The starting design is a nanobody modelled with all three of its binding loops, CDR1 to CDR3, against a methyltransferase domain-containing protein from Microvirga. None of these binders has been made or assayed, so every structure and binding effect is a prediction.

Target sequence: MLCFYDLSDEERCRRTASALMAGRTLLERWQALEAEGQNRWARRAQRAADWFIDANITRVLDLGCGTMTLERSLPTFIRYLPSDVVRRDDRTIVCDLNCDLPPKVEADGVACLGLLEYLLDPQQVLTELAGRHRVCVLSYNTTNTLPNLTIRRSHAWFNDFSQFDLERLFERAGWSVDRAERFGPTQMLWLLRTLPH

Starting nanobody, numbered sequentially rather than by an antibody scheme: QVQLQESGGGSVQAGGSLKLSCAASGRTFSISYMGWFRQAPGQDREFVATIYKDGSAYYADSVKGRFTISRDNAKNTGYLQMNSLKPEDTAVYYCAAARRPGGDEIDFYDYWGQGTQVTVSS

Predicted starting complex, target first:
Amino acid sequence: MLCFYDLSDEERCRRTASALMAGRTLLERWQALEAEGQNRWARRAQRAADWFIDANITRVLDLGCGTMTLERSLPTFIRYLPSDVVRRDDRTIVCDLNCDLPPKVEADGVACLGLLEYLLDPQQVLTELAGRHRVCVLSYNTTNTLPNLTIRRSHAWFNDFSQFDLERLFERAGWSVDRAERFGPTQMLWLLRTLPH
Amino acid sequence: QVQLQESGGGSVQAGGSLKLSCAASGRTFSISYMGWFRQAPGQDREFVATIYKDGSAYYADSVKGRFTISRDNAKNTGYLQMNSLKPEDTAVYYCAAARRPGGDEIDFYDYWGQGTQVTVSS
Repeated sequence: MLCFYDLSDEERCRRTASALMAGRTLLERWQALEAEGQNRWARRAQRAADWFIDANITRVLDLGCGTMTLERSLPTFIRYLPSDVVRRDDRTIVCDLNCDLPPKVEADGVACLGLLEYLLDPQQVLTELAGRHRVCVLSYNTTNTLPNLTIRRSHAWFNDFSQFDLERLFERAGWSVDRAERFGPTQMLWLLRTLPH
Repeated sequence: QVQLQESGGGSVQAGGSLKLSCAASGRTFSISYMGWFRQAPGQDREFVATIYKDGSAYYADSVKGRFTISRDNAKNTGYLQMNSLKPEDTAVYYCAAARRPGGDEIDFYDYWGQGTQVTVSS
């Protein structure tokens, strides 16, 4: 099975544009994830785990869990709840965030690592999450460091936020920024907390 | 599916310069980042620099201003120009290539060369 990144830049852009026009998740991006190799975001996952620990989180919903790299970084006292558009194992809460509301589960933390770029309406998703979870750890490849739209579409990304615009989106969705740090050459990582209701 | 071959290593006096090359072959259209890591004896492999296909470059703080990374997409070749070399730059330098963004961590790089020795004498 060919993975998404075995396709040319042009073909990847074409598929992204087609999915955007149809208003649907680009499922083929995710269905061959194991065929892309098991390249893992171990350092990002560890930083997220450290932030959940610091925030005294005991249950984490991992949206877009992929190969579950975050679980491997969490201590055993934090209960892990995986969700993905693809069933990864028997525990996976299958959810397409471009078609449905987020899973309605009890978790004090939620992880959105490598997720928002693929959403049609990230503000709506974050708004729904703010109603159920008090802490979010989130990553995003901002236009501040990766502004070229053709390159962004070649990575299956549906949206194009600067750090500034994205932080305003967080606030509109009911999240305050507690921490923000650059993570590698293109990503930002945020620790978000719900605003008082 | 992608093979990388470094060249240009060698010995130089402190303050000198070297230029490393990395030739890629195979499915080279899949390469987003070409980068360099280095490993001194007894140390972990550390990030040096990486360059995206649009020419955007990112450097470790220890080499900023002294090293310049570039790439020639038509030749599928990356380059690392190393100026004002110091004895602490002595290491095996590894070329690496990645399909995805992420850029400065070892686990983002899908393909690796065999390494080329750089020795800077005082």

CDR1 lies along the target's Asp6 to Ser8. CDR2 covers a hydrophobic patch formed by target Leu146 and Ile151 and extends to Pro185. CDR3 meets the target's aromatic Trp41, His155 and Trp157, and forms salt bridges with its Asp6, Glu36 and Arg43. Each variant carries substitutions in the binder and is compared with the reference, the best design so far.

## Variant 1: positions 53 and 54

Changing Lys53 to Gln and Asp54 to Ile leaves predicted binding about the same. In CDR2, Gln53 gives up a salt bridge to target Asp9 but also removes a positive charge near target Arg12, while Ile54 extends the packing from target Ile151 to Asn148. These effects may cancel, and the starting design remains the reference.

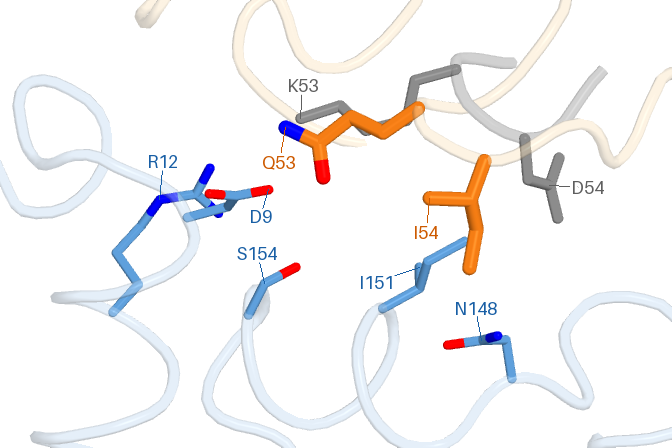
Lys53 to Gln and Asp54 to Ile, with old side chains gray, new ones orange, and target residues including Asp9, Arg12 and Ile151 blue. Throughout, dashed lines are the polar contacts of just the one model drawn; the text follows the consensus of the predictions, so the two can differ.

## Variant 2: positions 27, 32 and 102

Arg27 to Phe, Ser32 to Gly and Gly102 to Arg are together predicted to weaken binding. No reliable pose emerges. Phenylalanine cannot reproduce Arg27's hydrogen bond to the backbone of target Asp6, and arginine may be too bulky where Gly102 skims target Trp41.

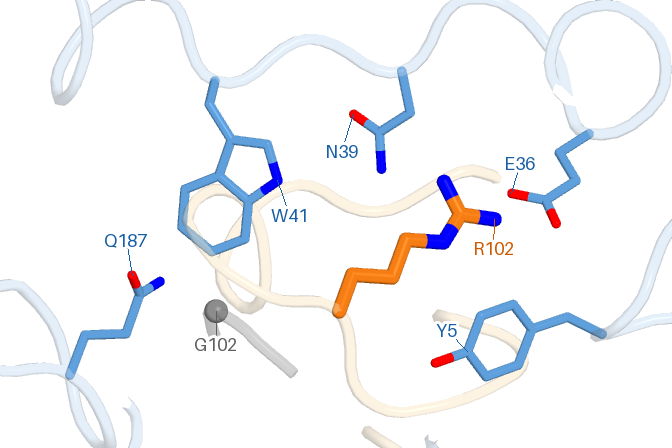
Gly102 to Arg, overlaid on the reference pose near target Asn39, Trp41 and Gln187.

## Variant 3: positions 100, 101 and 105

Arg100 to Gly, Pro101 to Gln and Glu105 to Asp bring a predicted gain, and all three CDR3 substitutions carry forward. Gly100 sheds both a salt bridge to target Glu36 and a like-charge encounter with target Arg29. Gln101 packs against the target's Trp41, where proline met His155 and Trp157.

Position 105 loses its salt bridge to target Arg43, but binder Asp104 takes over, and binder Asp107 and Phe108 gain contacts with target Asn39 and Arg40. A more flexible loop may be settling into a better fit.

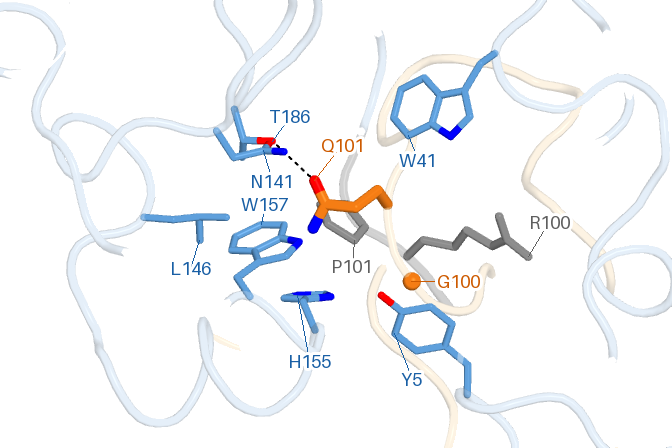
Arg100 to Gly and Pro101 to Gln beside target Trp41, His155 and Trp157.

## Variant 4: positions 29 and 108

The predicted effect of Phe29 to Asp with Phe108 to Val is positive, making this the new reference. In CDR1, Asp29 lets go of target Leu7 and Ser8. In CDR3, the smaller Val108 stops packing against target Arg40 but keeps its backbone hydrogen bond there and its contact with target Trp41. Binder Tyr52 also loses a hydrogen bond to target His155, so the contacts do not explain the gain.

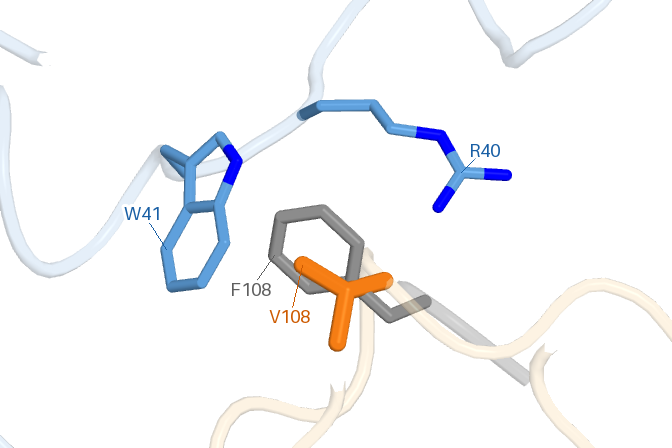
Phe108 to Val next to target Arg40 and Trp41.

## Variant 5: positions 33 and 100

Tyr33 to His and Gly100 to Tyr produce a large predicted loss, with no dependable placement of the binder. In the reference, Tyr33 only grazes target Thr186, and Gly100 sits lightly against target Tyr5 and His155. A ring at 100 may crowd the loop, although either substitution could be responsible.

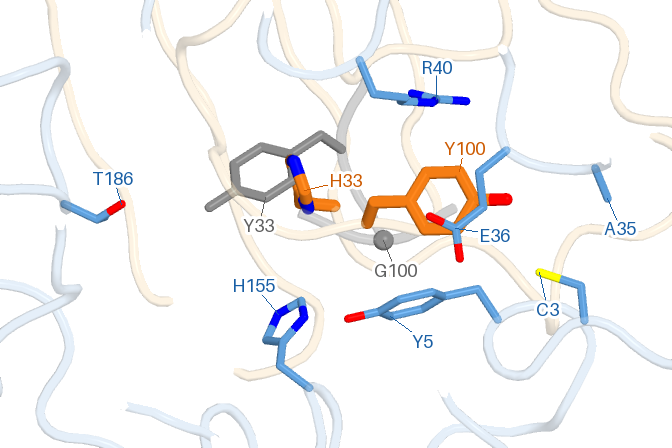
Tyr33 to His and Gly100 to Tyr with target Tyr5, His155 and Thr186.

## Variant 6: positions 52, 99 and 108

Combining Tyr52 to Arg, Arg99 to Gln and Val108 to Met is predicted to weaken binding. Position 52 moves from target Ile151 to Leu146, bringing a charge to a surface that probably prefers hydrocarbon. Gln99 meets target Tyr5 and replaces the salt bridge to target Asp6 with a hydrogen bond. Met108 adds packing against target Arg40, while binder Gln101 loses its packing against target His155.

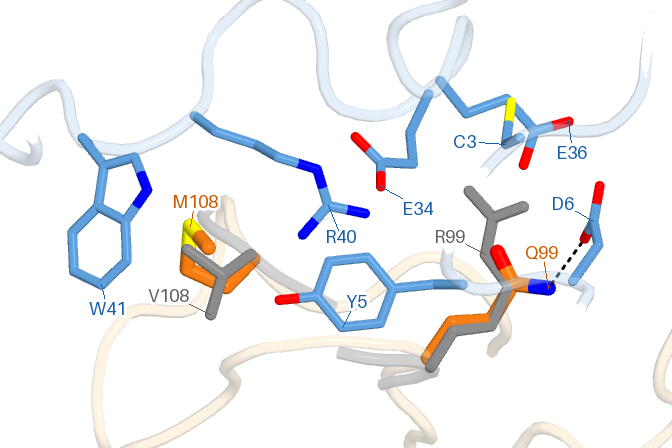
Arg99 to Gln and Val108 to Met near target Tyr5, Asp6, Arg40 and Trp41.

## Variant 7: positions 100 and 105

With Gly100 to Tyr and Asp105 to Ile, the predicted effect is strongly negative and the pose is uncertain. Tyrosine again fills a spot that glycine leaves open. Asp105 lies at the edge of target Arg43 and Arg44, a positive neighbourhood likely to suit an acid better than isoleucine.

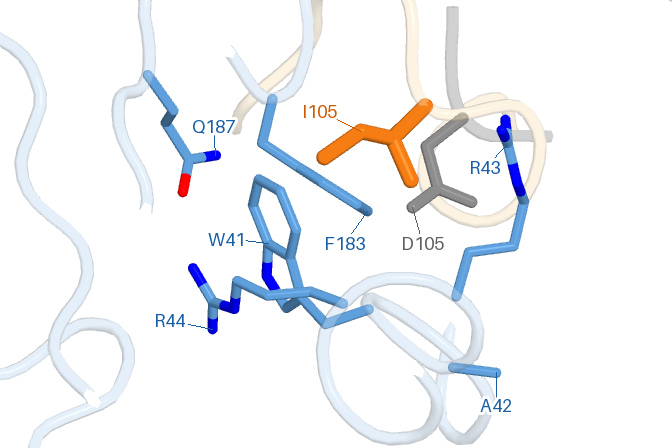
Asp105 to Ile beside target Trp41, Ala42, Arg43 and Arg44.

## Variant 8: positions 54 and 110

Asp54 to Tyr and Asp110 to Glu are predicted to weaken binding sharply. Tyr54 packs more fully against target Ile151, but Glu110 loses the salt bridge to target Arg40, and binder Val108 loses its backbone hydrogen bond to that same residue. Glutamate keeps the charge and adds just one carbon, suggesting that reach matters here too.

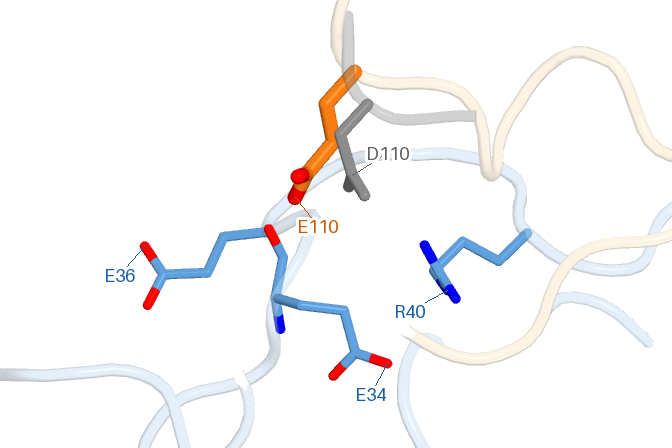
Asp110 to Glu among target Glu34, Glu36 and Arg40.

## Variant 9: positions 52, 100 and 102

A large predicted loss follows Tyr52 to Arg, Gly100 to Ser and Gly102 to Asp. Without a trustworthy pose, explanations are tentative. Arginine may again be a poor match near target Ile151, and replacing two glycines may restrict how CDR3 bends past target His155 and Trp41.

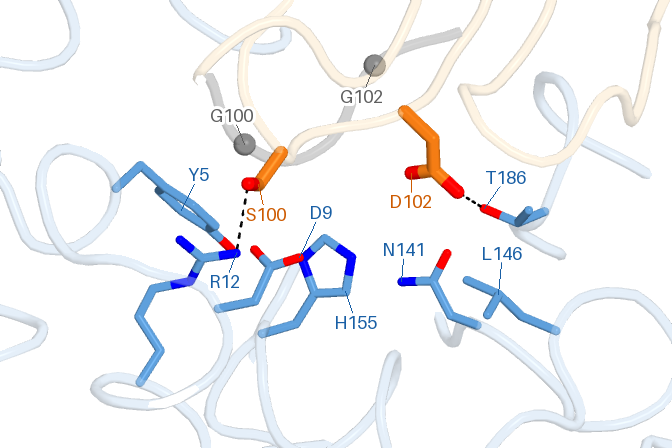
Gly100 to Ser and Gly102 to Asp with target Tyr5, Asn141 and His155.

## Variant 10: positions 33, 99 and 110

Tyr33 to Trp, Arg99 to Phe and Asp110 to Ile have a strongly negative predicted effect, and the binder finds no convincing position. The new hydrophobic side chains at 99 and 110 cannot form the salt bridges to target Asp6 and Arg40, while Trp33 adds bulk near target Thr186. Their separate costs are unknown.

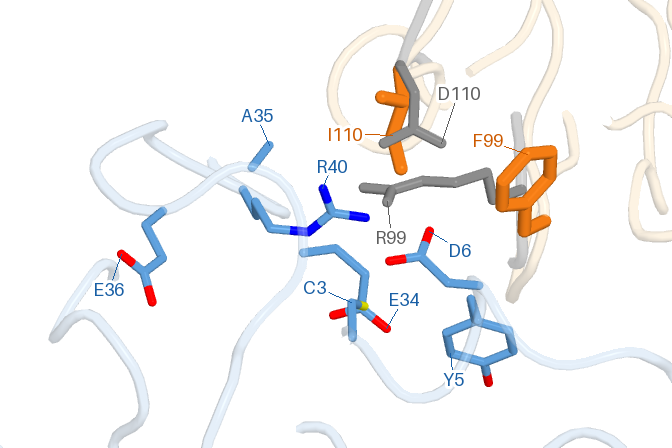
Arg99 to Phe and Asp110 to Ile near target Tyr5, Asp6 and Arg40.

## Variant 11: positions 30, 58 and 110

Ser30 to Pro, Tyr58 to Arg and Asp110 to Arg are predicted to weaken binding greatly, leaving the pose unresolved. Reversing the charge at 110 could turn attraction to target Arg40 into repulsion. The binder also loses the ring that rests on target Pro185, and proline may constrain CDR1 near target Tyr5.

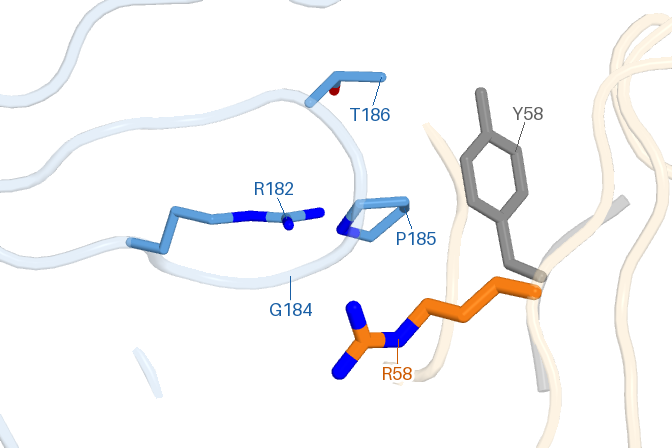
Tyr58 to Arg beside target Arg182, Pro185 and Thr186.

## Variant 12: positions 30 and 109

Ser30 to Thr with Tyr109 to Asp gives a predicted loss. The binder adopts a different pose, in which position 30 leaves target Tyr5 and position 109 brushes target Arg43 instead of Arg40. Both original contacts are faint and do little to explain the result.

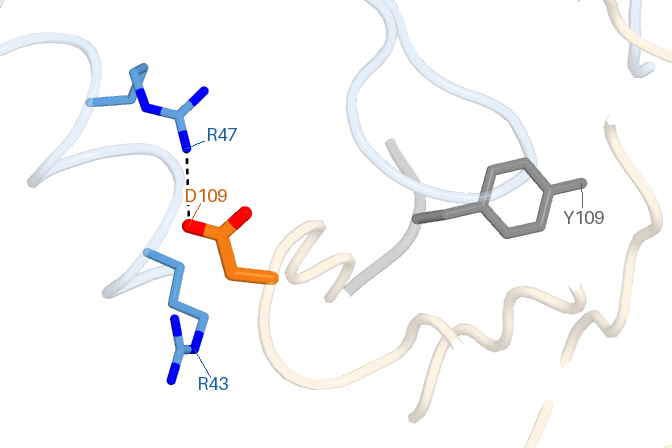
Tyr109 to Asp near target Arg43 and Arg47, with the reference binder overlaid on the new pose.

## Variant 13: positions 52, 58 and 99

Tyr52 to Ile, Tyr58 to Phe and Arg99 to His are predicted to strengthen binding greatly, and this becomes the reference. Ile52 covers target Leu146 as well as Ile151, a natural pairing of aliphatic side chains. Phe58 keeps a ring on target Pro185 and also reaches Thr186.

His99 packs against the target's Tyr5, giving up bonds to its Asp6 and Ala35 but easing the like-charge encounter with its Arg40. Elsewhere, binder Asp54 gains a hydrogen bond to target Asn148, Asp104 meets target Pro185, and Asp105 forms a salt bridge with target Arg43. No one substitution can take the credit.

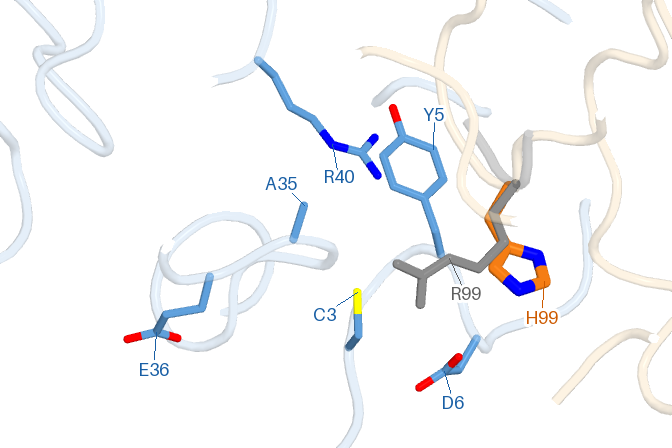
Arg99 to His among target Tyr5, Asp6, Ala35 and Arg40.

## Variant 14: positions 30, 52 and 100

The predicted effect of Ser30 to Val, Ile52 to Met and Gly100 to Leu is strongly negative. In an altered pose, Val30 has no stable contact, Met52 trades target Leu146 for Thr150, and position 100 moves from the target's Tyr5 and His155 toward its Leu7, Asp9 and Arg12. Leucine may not fit the reference's loop arrangement.

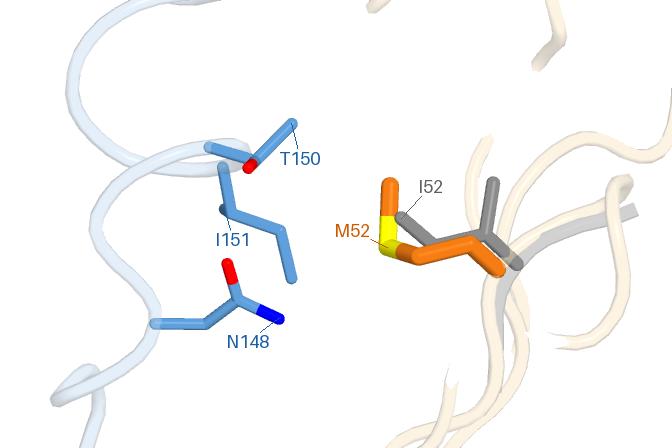
Ile52 to Met near target Thr150 and Ile151, with the reference binder overlaid on the new pose.

## Variant 15: positions 30, 102 and 104

Ser30 to Gly, Gly102 to Ser and Asp104 to Gly lead to a large predicted loss. Gly104 loses the salt bridge to target Arg43, Ser102 grazes target Arg40 instead of Trp41, and Gly30 drops its light contacts. As the pose shifts, CDR2 loses interactions with target Leu146, Asp9 and Asn148, suggesting that CDR3 helps position its neighbour.

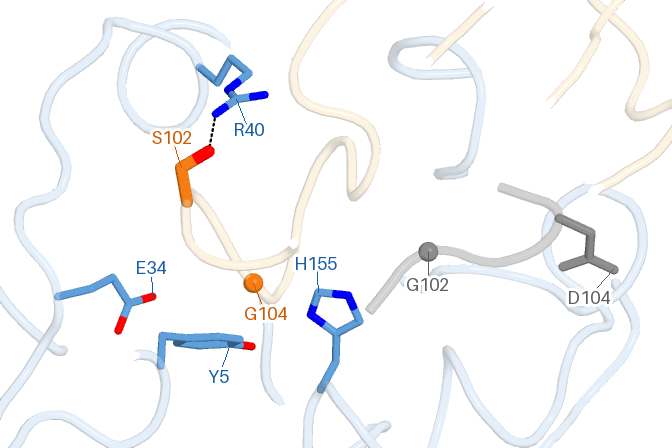
Gly102 to Ser and Asp104 to Gly near target Tyr5, Arg40 and His155, with the reference binder overlaid on the new pose.

## Variant 16: positions 32 and 100

Ser32 to Asn and Gly100 to Ser are predicted to weaken binding severely, and no clear binding mode remains. Both original residues lightly touch target His155. Even modest enlargement may exceed the room there, or position 100 may need glycine's backbone freedom.

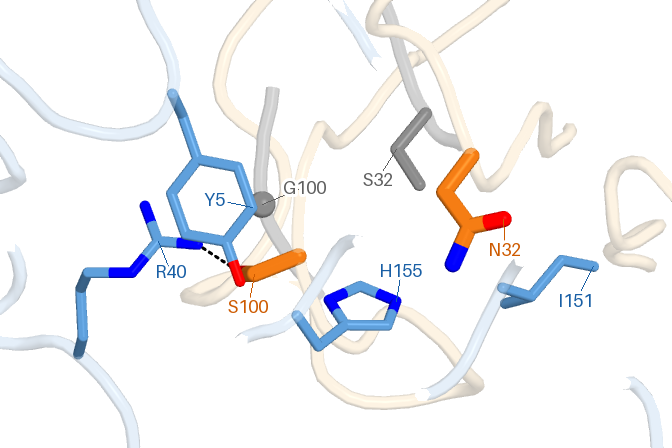
Ser32 to Asn and Gly100 to Ser beside target Tyr5 and His155.

## Variant 17: positions 101 and 110

Gln101 to Leu and Asp110 to Tyr bring a large predicted loss. Leucine still packs against target Trp41 and Trp157, but cannot make the hydrogen bonds that the reference's glutamine forms with target Asn141 and Thr186. Tyr110 abandons the salt bridge to target Arg40 and rests on Glu36, while binder Asp105 loses its bridge to target Arg43. Packing seems a poor replacement for these polar links.

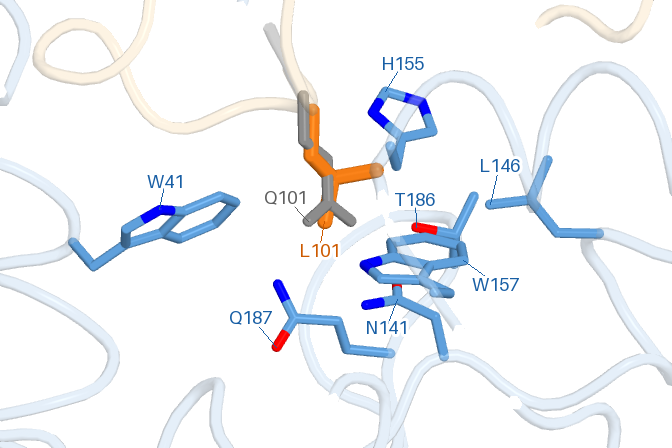
Gln101 to Leu among target Trp41, Asn141, Trp157 and Thr186.

## Variant 18: positions 101 and 105

Reverting Gln101 to Pro and Asp105 to Glu has a negative predicted effect. Proline packs against the target's Tyr5, His155 and Trp157 but lacks the amide that bonds to its Asn141 and Thr186. Glu105 exchanges the salt bridge to target Arg43 for hydrogen bonds to the target backbone from Ala42 to Arg44, apparently without making up the difference.

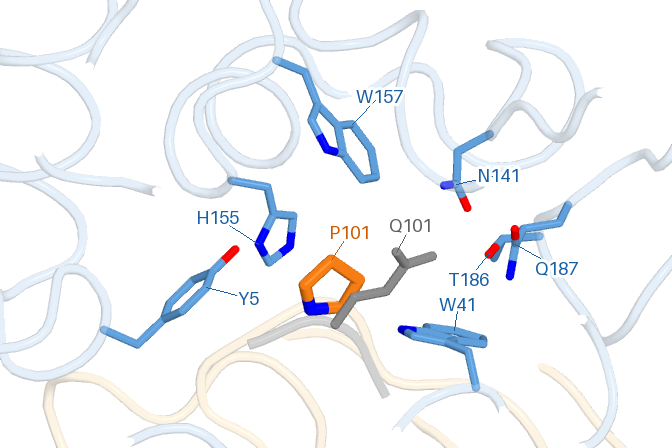
Gln101 to Pro with target Tyr5, Asn141, His155 and Trp157.

## The resulting design

Variant 13, which also carries the substitutions of variants 3 and 4, is the best overall, with a confidently modelled interface and a large predicted gain over the start.

Final sequence: QVQLQESGGGSVQAGGSLKLSCAASGRTDSISYMGWFRQAPGQDREFVATIIKDGSAFYADSVKGRFTISRDNAKNTGYLQMNSLKPEDTAVYYCAAAHGQGGDDIDVYDYWGQGTQVTVSS

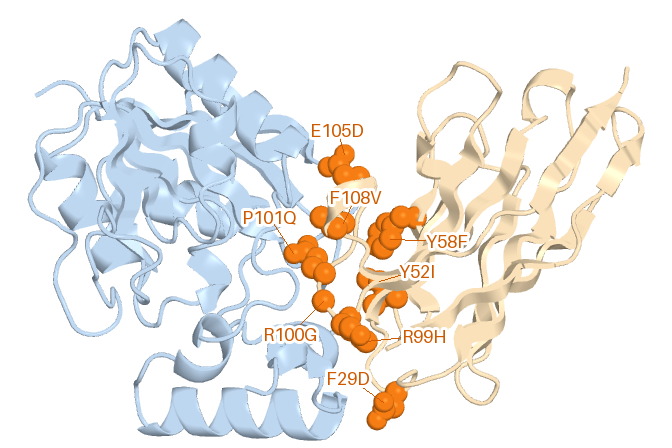
The final complex, with the target pale blue, the binder pale orange, and side chains that differ from the start as orange spheres.

## What this target wants

The predictions favor an acidic CDR3 facing the target's arginines: aspartates at 104 and 105 for Arg43, and at 107 and 110 for Arg40. Binder Val108 adds a backbone hydrogen bond and packs against target Trp41. At 101 they favor glutamine, which combines packing on the target's tryptophans with hydrogen bonding, preceded by histidine at 99 and glycine at 100.

In CDR2, they favor isoleucine at 52 for target Leu146 and Ile151, and phenylalanine at 58 for target Pro185. Binder Arg27, Lys53 and Asp54 supply polar links to target Asp6, Asp9 and Asn148, respectively.

Because the substitutions come in groups, each preference is an inference. The recurring features of predicted losses, and so the things to avoid, are replacing Asp110, putting arginine at 52, and adding side chains to the glycines at 100 and 102.